Fitting a nanobody to a hexapeptide repeat protein

A surface that mixes oily and polar groups poses a chemical problem: a binder must cover the hydrocarbon while giving partners to the polar atoms it takes away from water. The site here was such a surface, on a transferase family hexapeptide repeat protein from Bacteroidota. Its strands presented aromatic and aliphatic side chains, and its loops presented acids, amides and a histidine.

Target sequence: MLRLMFRIFRKIKFILGSIKLNLKIIEWRVLFGPRFSVGDQFSVGRFFSLAFDASNSKVSIGIDVQFRDYCQVRSGMNGILSIGNHVFFNNFCSINCFHKIVIGNDCQFGEGVKFYDHNHQYKTSNKLISEQGYSTGSIRIGDNCWFGSDVIVLKDVEIGDNVIVGAGCIIHKSIPSNTIVINKQEQVLKSY

Starting nanobody (VHH): QVQLVESGGGLVQPRGSLRLSCAASGFTGLIKKVSWYRQAPGKEREMVSTIYIATGYTNYSDSVKGRFTISRDNAKNTVYLHMNSLKPEDTAVYYCNAKTPLGEPWGQGTQVTVSS

Modelled complex:
């Protein structure tokens, strides 16, 4: 009895969540028109956000793309974001696209993975950092990649196919296909 | 790396049911999807069903839609193929296959025989 009631409750919540997402997709299509496209079987977790900050930004998402809880997607300035098919983003992932981010098919991203195709400029004049604009560069990720938790991908990076990136890596250089990237850390211990 | 072991094959009468299991071991977190294939004598190996482990997305060949259901138990690192309404043409060796960044390992196969 209690187990059956719990399963019914879960099913009802899932259906309501699917309806809410479909209504949001309709809203995005109405508001953004050809700048937004998404394939079938798109799903998002709690507190997912998608933002378009400029009139020229675009977001294309393939079929069977899932974002878990607390994921954020932003396409600002002239950002063009393309995500292929069968892509999974675990909790707390963020995609910050101000120029161009292309993610291929069959990729899987661990918790807290972040993409930044830009940096704030800070070397120009007596202006505040927030007033100096951005330095941008493309991010491209191939097919069948697997990223561990808390990986950060920076601008001007091309990652090939079949790449495994170990947890905690900060990727600022391109990685060829069929590569495993791992961190090497050195702890410095100092007695007091 | 990843090893797969199928089980659950056997002899069954037409319109009967079987459940195949594909148990994964090793670096199972790298598994993107698991697929069941089958190969009847004298025929090429053909895709039966696929499940994407992280998203739960499923796909079926036309010949098994509505009769077979693929499912996963991530806690047990096991994928199931629930075969219902079996027909003699379903007789084959069934193989599971996993896709990972490091390769696409196969299991050893399990025989399913549907007697006419």

Residues are numbered sequentially along each chain, with no antibody numbering scheme. All structures and outcomes were computed, so they are predictions of binding and not measurements. Each trial made substitutions in the reference, meaning the top-ranked design at that point, and was compared with it.

Trial 1. The binder's lysine 32 was changed to tyrosine, and its tyrosine 52 to threonine. Lys32, in CDR1, had rested against the target's Asp106, while Tyr52, in CDR2, had lain against the target's His86 and hydrogen-bonded to it. The variant ranked far worse, and no reliable binding arrangement was predicted. Threonine was probably too short to reach His86, but a new ring at position 32 could also have interfered.

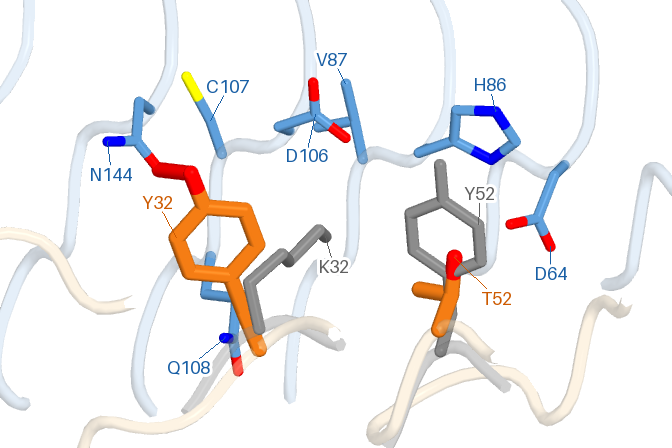
Lysine 32 to tyrosine and tyrosine 52 to threonine near the target's His86 and Asp106, with old side chains gray, new ones orange and target residues blue. The close-ups each come from a single predicted structure, whose polar contacts are dashed; only those that persist from model to model count as bonds in the text.

Trial 2. Tyrosine 57 of the binder's CDR2, which had lain across the target's Gln41, Asp64 and His86, became leucine. This ranked far worse than the reference, with no dependable placement on the target. Leucine kept hydrocarbon bulk, but it probably could not cover three polar residues as a flat, hydroxyl-bearing ring had.

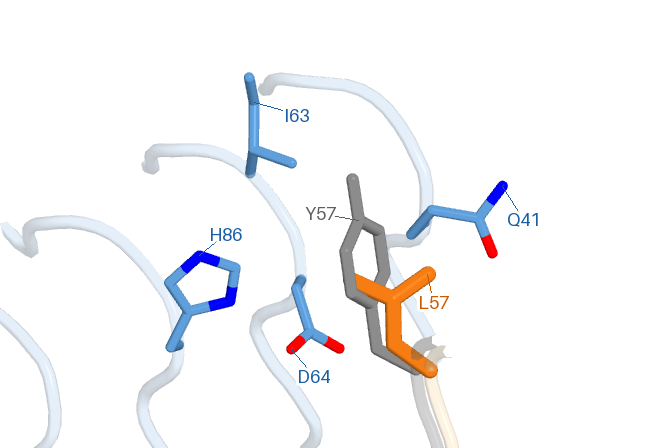
Tyrosine 57 to leucine, with the target's Gln41, Ile63, Asp64 and His86.

Trial 3. The same tyrosine 57, with the same three target neighbours, was changed to serine. The design ranked far worse, and its position on the target was uncertain. Serine offered a hydroxyl with little reach or surface. Together with leucine, it suggested that neither greasiness nor polarity alone could replace the ring.

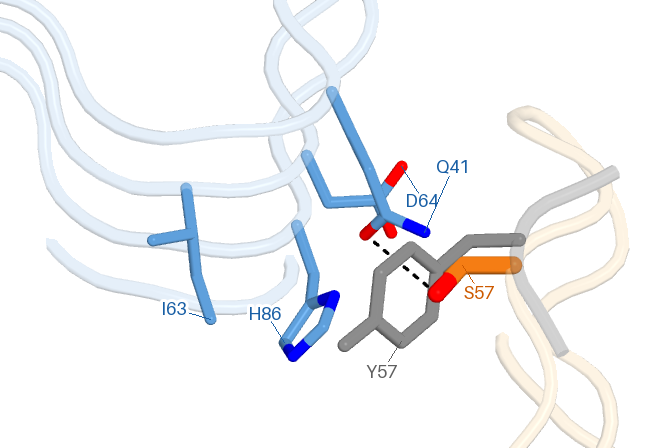
Tyrosine 57 to serine, beside Gln41, Asp64 and His86 of the target.

Trial 4. In the binder's CDR3, proline 101 was changed to leucine. The proline had sat against the target's Ile164. A far worse ranking followed, without a trustworthy model of the complex. Leucine is also nonpolar, so the likely loss was proline's compact shape or its restraint of the loop backbone.

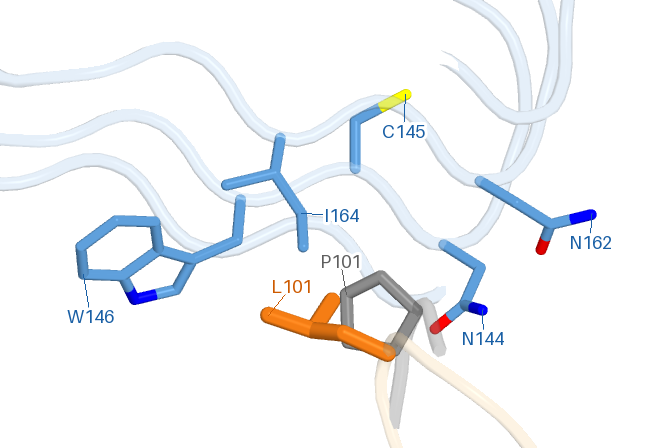
Proline 101 to leucine, near the target's Asn144, Trp146 and Ile164.

Trial 5. Two CDR1 substitutions came together, glycine 29 to glutamine and leucine 30 to phenylalanine. The backbone of Gly29 had hydrogen-bonded to the target's Trp146, and Leu30 had leaned on the target's Trp146 and Ile164. The pair ranked better and became the reference. Gln29 kept the backbone bond, and Phe30 met the same two partners as leucine. A broader aromatic face may have covered this nonpolar patch more fully, although the contacts were unchanged and neither substitution was tested alone.

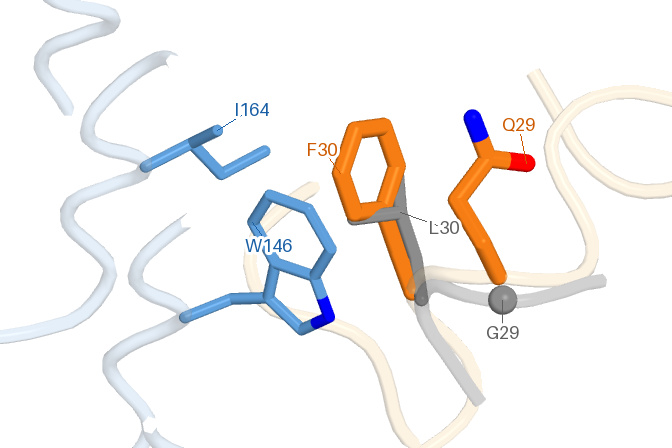
Glycine 29 to glutamine and leucine 30 to phenylalanine, with the target's Trp146 and Ile164.

Trial 6. The binder's tyrosine 52, hydrogen-bond partner and close neighbour of the target's His86, was changed to arginine. The result ranked far worse, and the prediction did not settle on a bound orientation. Arginine can donate hydrogen bonds, but its flexible, charged chain was presumably a poor stand-in for a rigid phenol beside histidine.

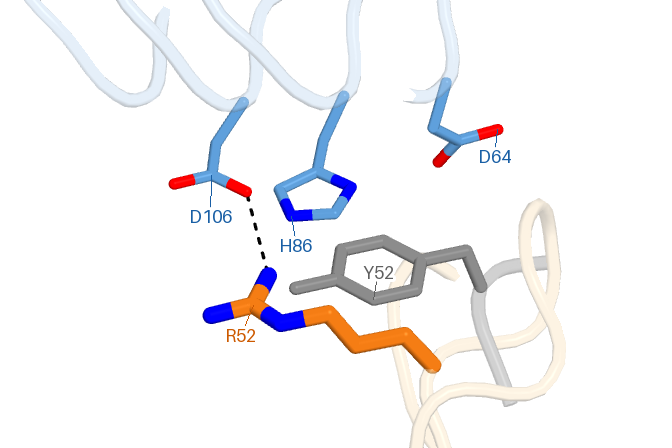
Tyrosine 52 to arginine, near the target's Asp64, His86 and Asp106.

Trial 7. The binder took three substitutions: lysine 32 to alanine, lysine 33 to serine and alanine 54 to lysine. In the reference, Lys32 had only grazed the target around Asp106, Gln108 and Asn144, Lys33 had made no lasting contact, and Ala54, in CDR2, had touched the target's Phe88. This combination ranked better, and all three were carried forward. Ala32 remained marginal and Ser33 stayed clear of the target, while Lys54 lay against Phe88 and Gln108 and hydrogen-bonded to the latter. Elsewhere, the binder's Phe30 gained a backbone hydrogen bond to Gln108, and its Lys99 settled against Asp106. Longer reach at position 54 or less crowding at 32 could have helped, but their shares could not be separated.

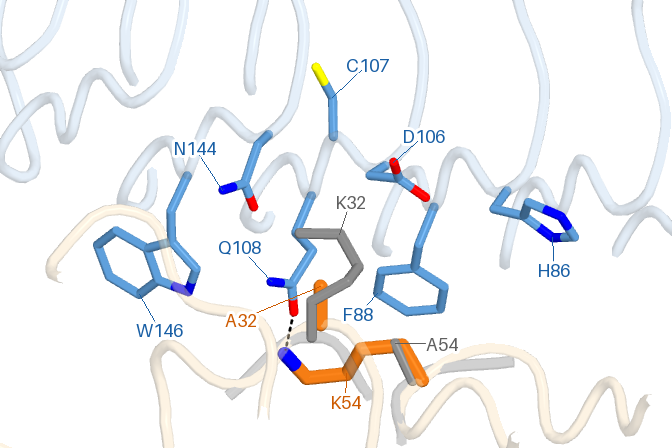
Lysine 32 to alanine and alanine 54 to lysine, among the target's Phe88, Asp106, Gln108 and Asn144.

Trial 8. Phenylalanine 30 of the binder became aspartate. Its ring had covered the target's Trp146 and Ile164, and its backbone had bonded to Gln108. The variant ranked far worse and could not be placed with confidence. A small carboxylate would be costly to strip of water against two nonpolar side chains, which was the likely reason.

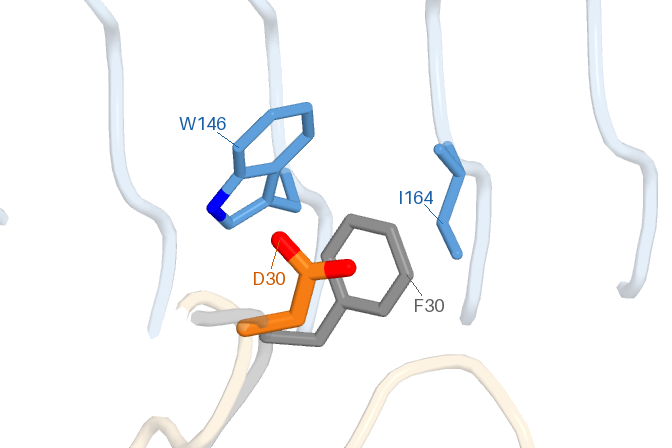
Phenylalanine 30 to aspartate, overlaid on the earlier design's pose beside the target's Trp146 and Ile164.

Trial 9. The binder's lysine 54, which had contacted the target's Phe88 and Gln108 and hydrogen-bonded to Gln108, was changed to tyrosine. It ranked better, giving a new reference. Tyr54 kept both neighbours and made its hydrogen bond to the target's Trp146 instead, while the binder's Phe30 lost its backbone bond to Gln108. A large, uncharged side chain probably suited the surface around Phe88 better than a charged one.

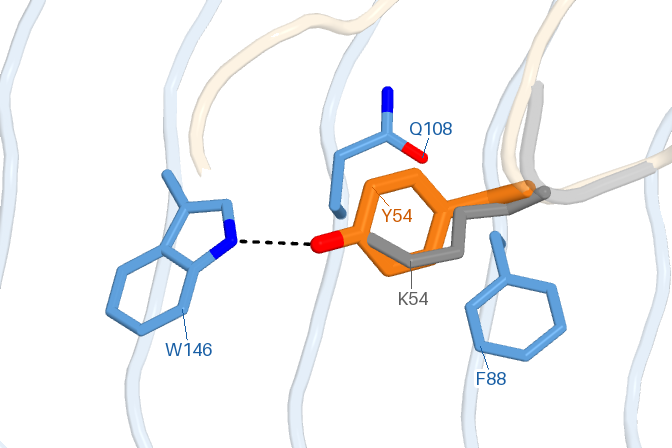
Lysine 54 to tyrosine, with the target's Phe88, Gln108 and Trp146.

Trial 10. Proline 101 of the binder, by then resting on the target's Asn162 and Ile164, was changed to arginine. The design ranked far worse. Arg101 hydrogen-bonded to the target backbone at Asp106 and Cys145, and lay against Asn144, Trp146 and Ile164. However, the binder's Gln29 and Tyr54 both lost their hydrogen bonds to Trp146, and its Lys99 no longer fitted closely against Asp106. The long side chain apparently made its contacts at the expense of existing ones, again pointing to a need for compactness here.

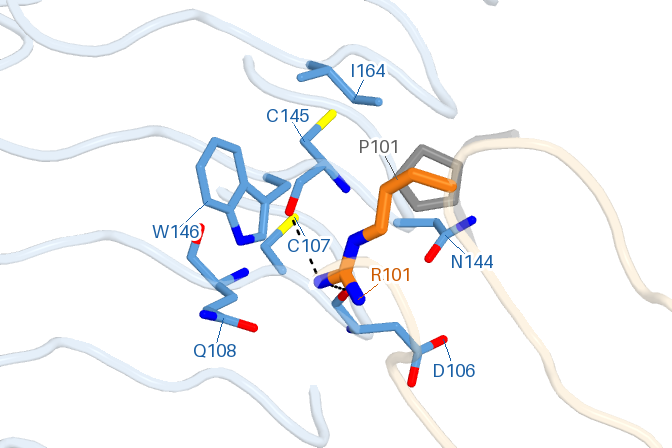
Proline 101 to arginine, among the target's Asp106, Asn144, Cys145, Trp146 and Ile164.

Trial 11. Three binder rings were replaced: phenylalanine 30 to methionine, tyrosine 52 to leucine and tyrosine 57 to methionine. Phe30 had covered the target's Trp146 and Ile164, Tyr52 had bonded to His86, and Tyr57 had spanned Gln41, Asp64 and His86. Together they ranked far worse, yielding no credible complex. The blame could not be divided, though earlier single substitutions suggested that losing either tyrosine might have sufficed.

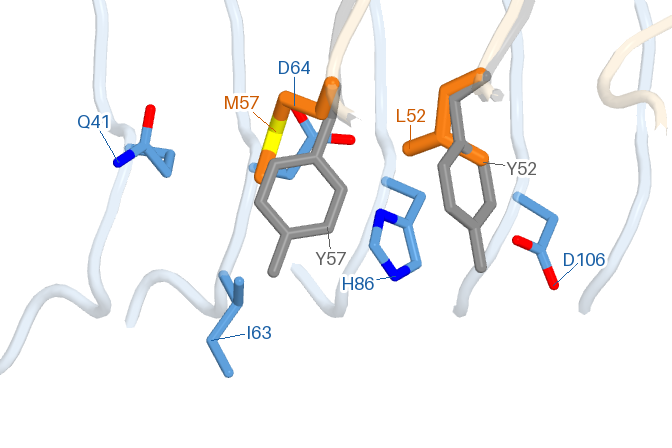
Tyrosine 52 to leucine and tyrosine 57 to methionine, overlaid on the earlier design's pose near the target's Gln41, Asp64 and His86.

Trial 12. The binder's phenylalanine 30 was changed to tyrosine, and its tyrosine 52 to phenylalanine. The first had lain on the target's Trp146 and Ile164, and the second had touched and hydrogen-bonded to His86. Although both rings were retained, the variant ranked far worse and its binding mode was unresolved. The added hydroxyl may have been unwelcome on the nonpolar patch, the deleted one may have been needed at His86, or both.

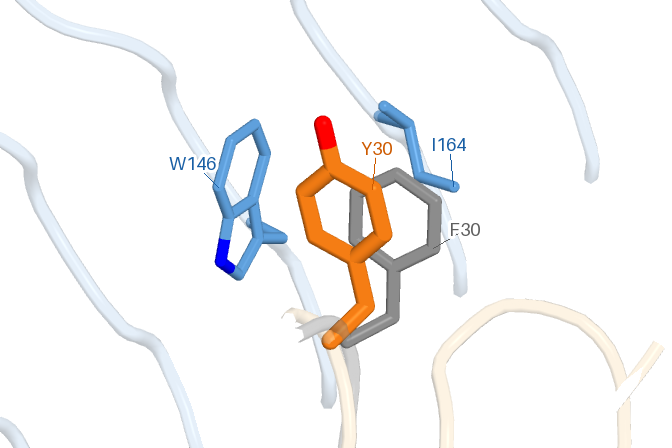
Phenylalanine 30 to tyrosine, overlaid on the earlier design's pose with the target's Trp146 and Ile164.

Trial 13. In the binder's CDR2, tyrosine 52 became arginine and tyrosine 54 became methionine. Tyr52 had bonded to the target's His86, and Tyr54 had covered Phe88 and Gln108 while bonding to Trp146. This pair ranked far worse. Arg52 still touched His86 and formed a salt bridge with the target's Asp106, and Met54 still met Phe88 and Gln108, but both tyrosine hydrogen bonds were gone. Given trial 6, arginine was the likelier cause, and its salt bridge did not rescue the design.

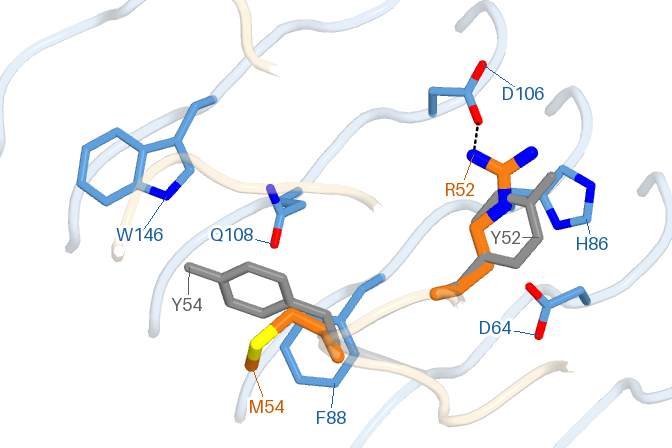
Tyrosine 52 to arginine and tyrosine 54 to methionine, with the target's His86, Phe88, Asp106 and Gln108.

Trial 14. The binder's alanine 32 was changed to serine, tyrosine 52 to aspartate and tyrosine 54 to leucine. Ala32 had only brushed the target's Asp106, Gln108 and Asn144, Tyr52 had engaged His86, and Tyr54 had engaged Phe88, Gln108 and Trp146. The ranking was far worse, with no convincing bound structure. Aspartate was a plausible culprit, since it removed the ring and put negative charge near the target's Asp64 and Asp106, but it was not isolated.

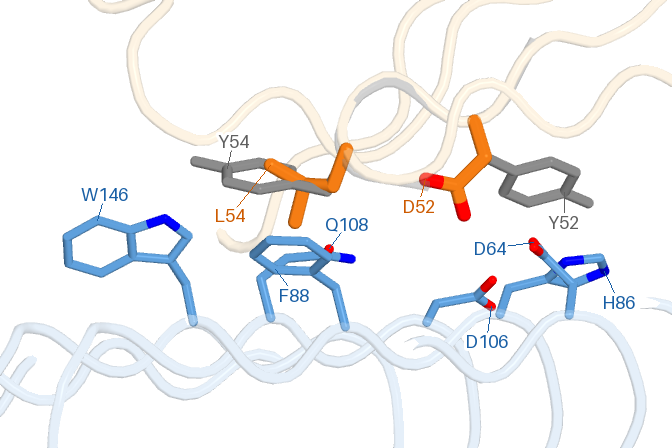
Tyrosine 52 to aspartate and tyrosine 54 to leucine, overlaid on the earlier design's pose near the target's Asp64, His86, Phe88 and Asp106.

Trial 15. In the binder's CDR3, lysine 99 was changed to phenylalanine and threonine 100 to isoleucine. Lys99 had lain against the target's Asp106 and Asn144, forming a salt bridge with the aspartate, and the backbone of Thr100 had bonded to Asn144. The variant ranked far worse, and its docking was uncertain. Two nonpolar side chains probably suited these polar loops badly. Phenylalanine could not make the salt bridge, whereas isoleucine could in principle have kept a backbone bond.

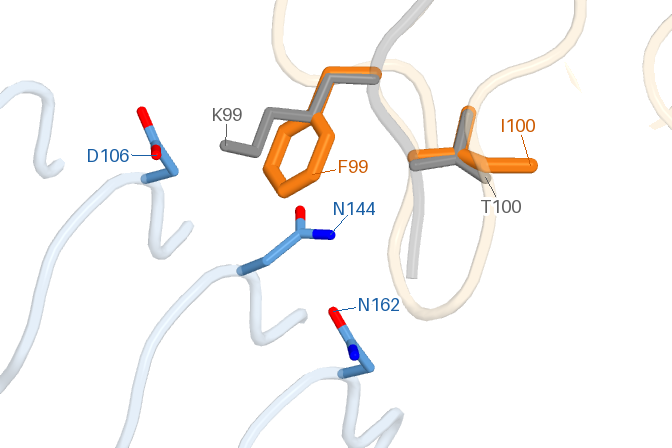
Lysine 99 to phenylalanine and threonine 100 to isoleucine, overlaid on the earlier design's pose by the target's Asp106, Asn144 and Asn162.

Trial 16. The binder's tyrosine 54 alone was changed to methionine. It had covered the target's Phe88 and Gln108 and hydrogen-bonded to Trp146. The two designs ranked about level, and the reference was kept. Met54 preserved the contacts with Phe88 and Gln108 without the Trp146 bond, and the binder's Ile31 gained a backbone hydrogen bond to Gln108. Uncharged bulk thus seemed to matter more here than that particular bond, which also pointed to Arg52 as the main fault in trial 13.

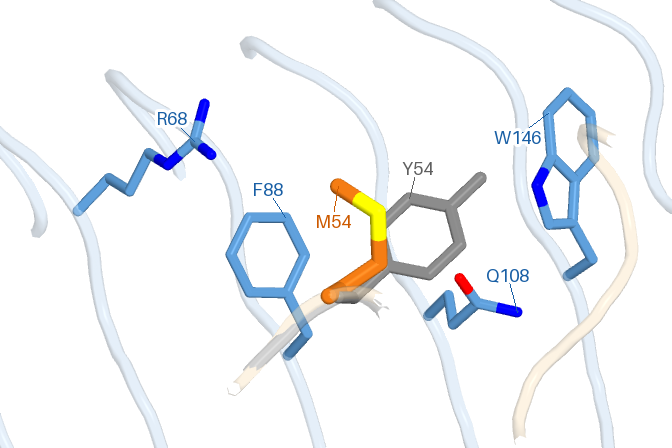
Tyrosine 54 to methionine, with the target's Arg68, Phe88, Gln108 and Trp146.

The best design overall came from trial 9. It differed from the start by Gln29, Phe30, Ala32, Ser33 and Tyr54, ranked far better, and had a confidently predicted interface.

Final nanobody: QVQLVESGGGLVQPRGSLRLSCAASGFTQFIASVSWYRQAPGKEREMVSTIYIYTGYTNYSDSVKGRFTISRDNAKNTVYLHMNSLKPEDTAVYYCNAKTPLGEPWGQGTQVTVSS

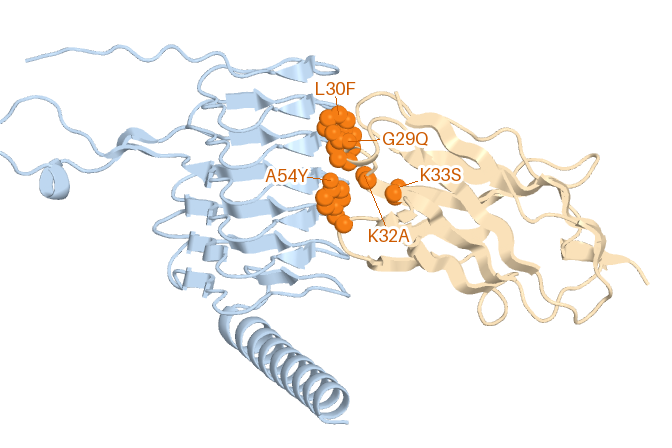
The whole final complex, with the target pale blue, the binder pale orange and side chains that differ from the start shown as orange spheres.

For this target, the predictions favored nonpolar cover on the strands and matched polar partners on the loops. On the strands, that meant a hydrophobic residue at binder position 30, with phenylalanine in the best design, over the target's Trp146 and Ile164. It also meant a large uncharged residue at 54, tyrosine or methionine, over Phe88 and Gln108, and a compact proline at 101 beside Ile164. On the loops, the predictions favored tyrosine at 52 for His86, tyrosine at 57 across Gln41, Asp64 and His86, and lysine at 99 for Asp106, though that lysine was only replaced together with its neighbour.

The backbones of binder residues 29 and 100 added hydrogen bonds to the target's Trp146 and Asn144. The binder's Thr55, bonded to Asp64, and Leu102, against Ile164 and Ile180, also contributed contacts but were never varied. Small residues were accepted at 32 and 33. The predictions disfavored an acid at 30, larger side chains at 101, a nonpolar pair at 99 and 100, and every tested replacement of Tyr52 or Tyr57, even one that brought a new salt bridge.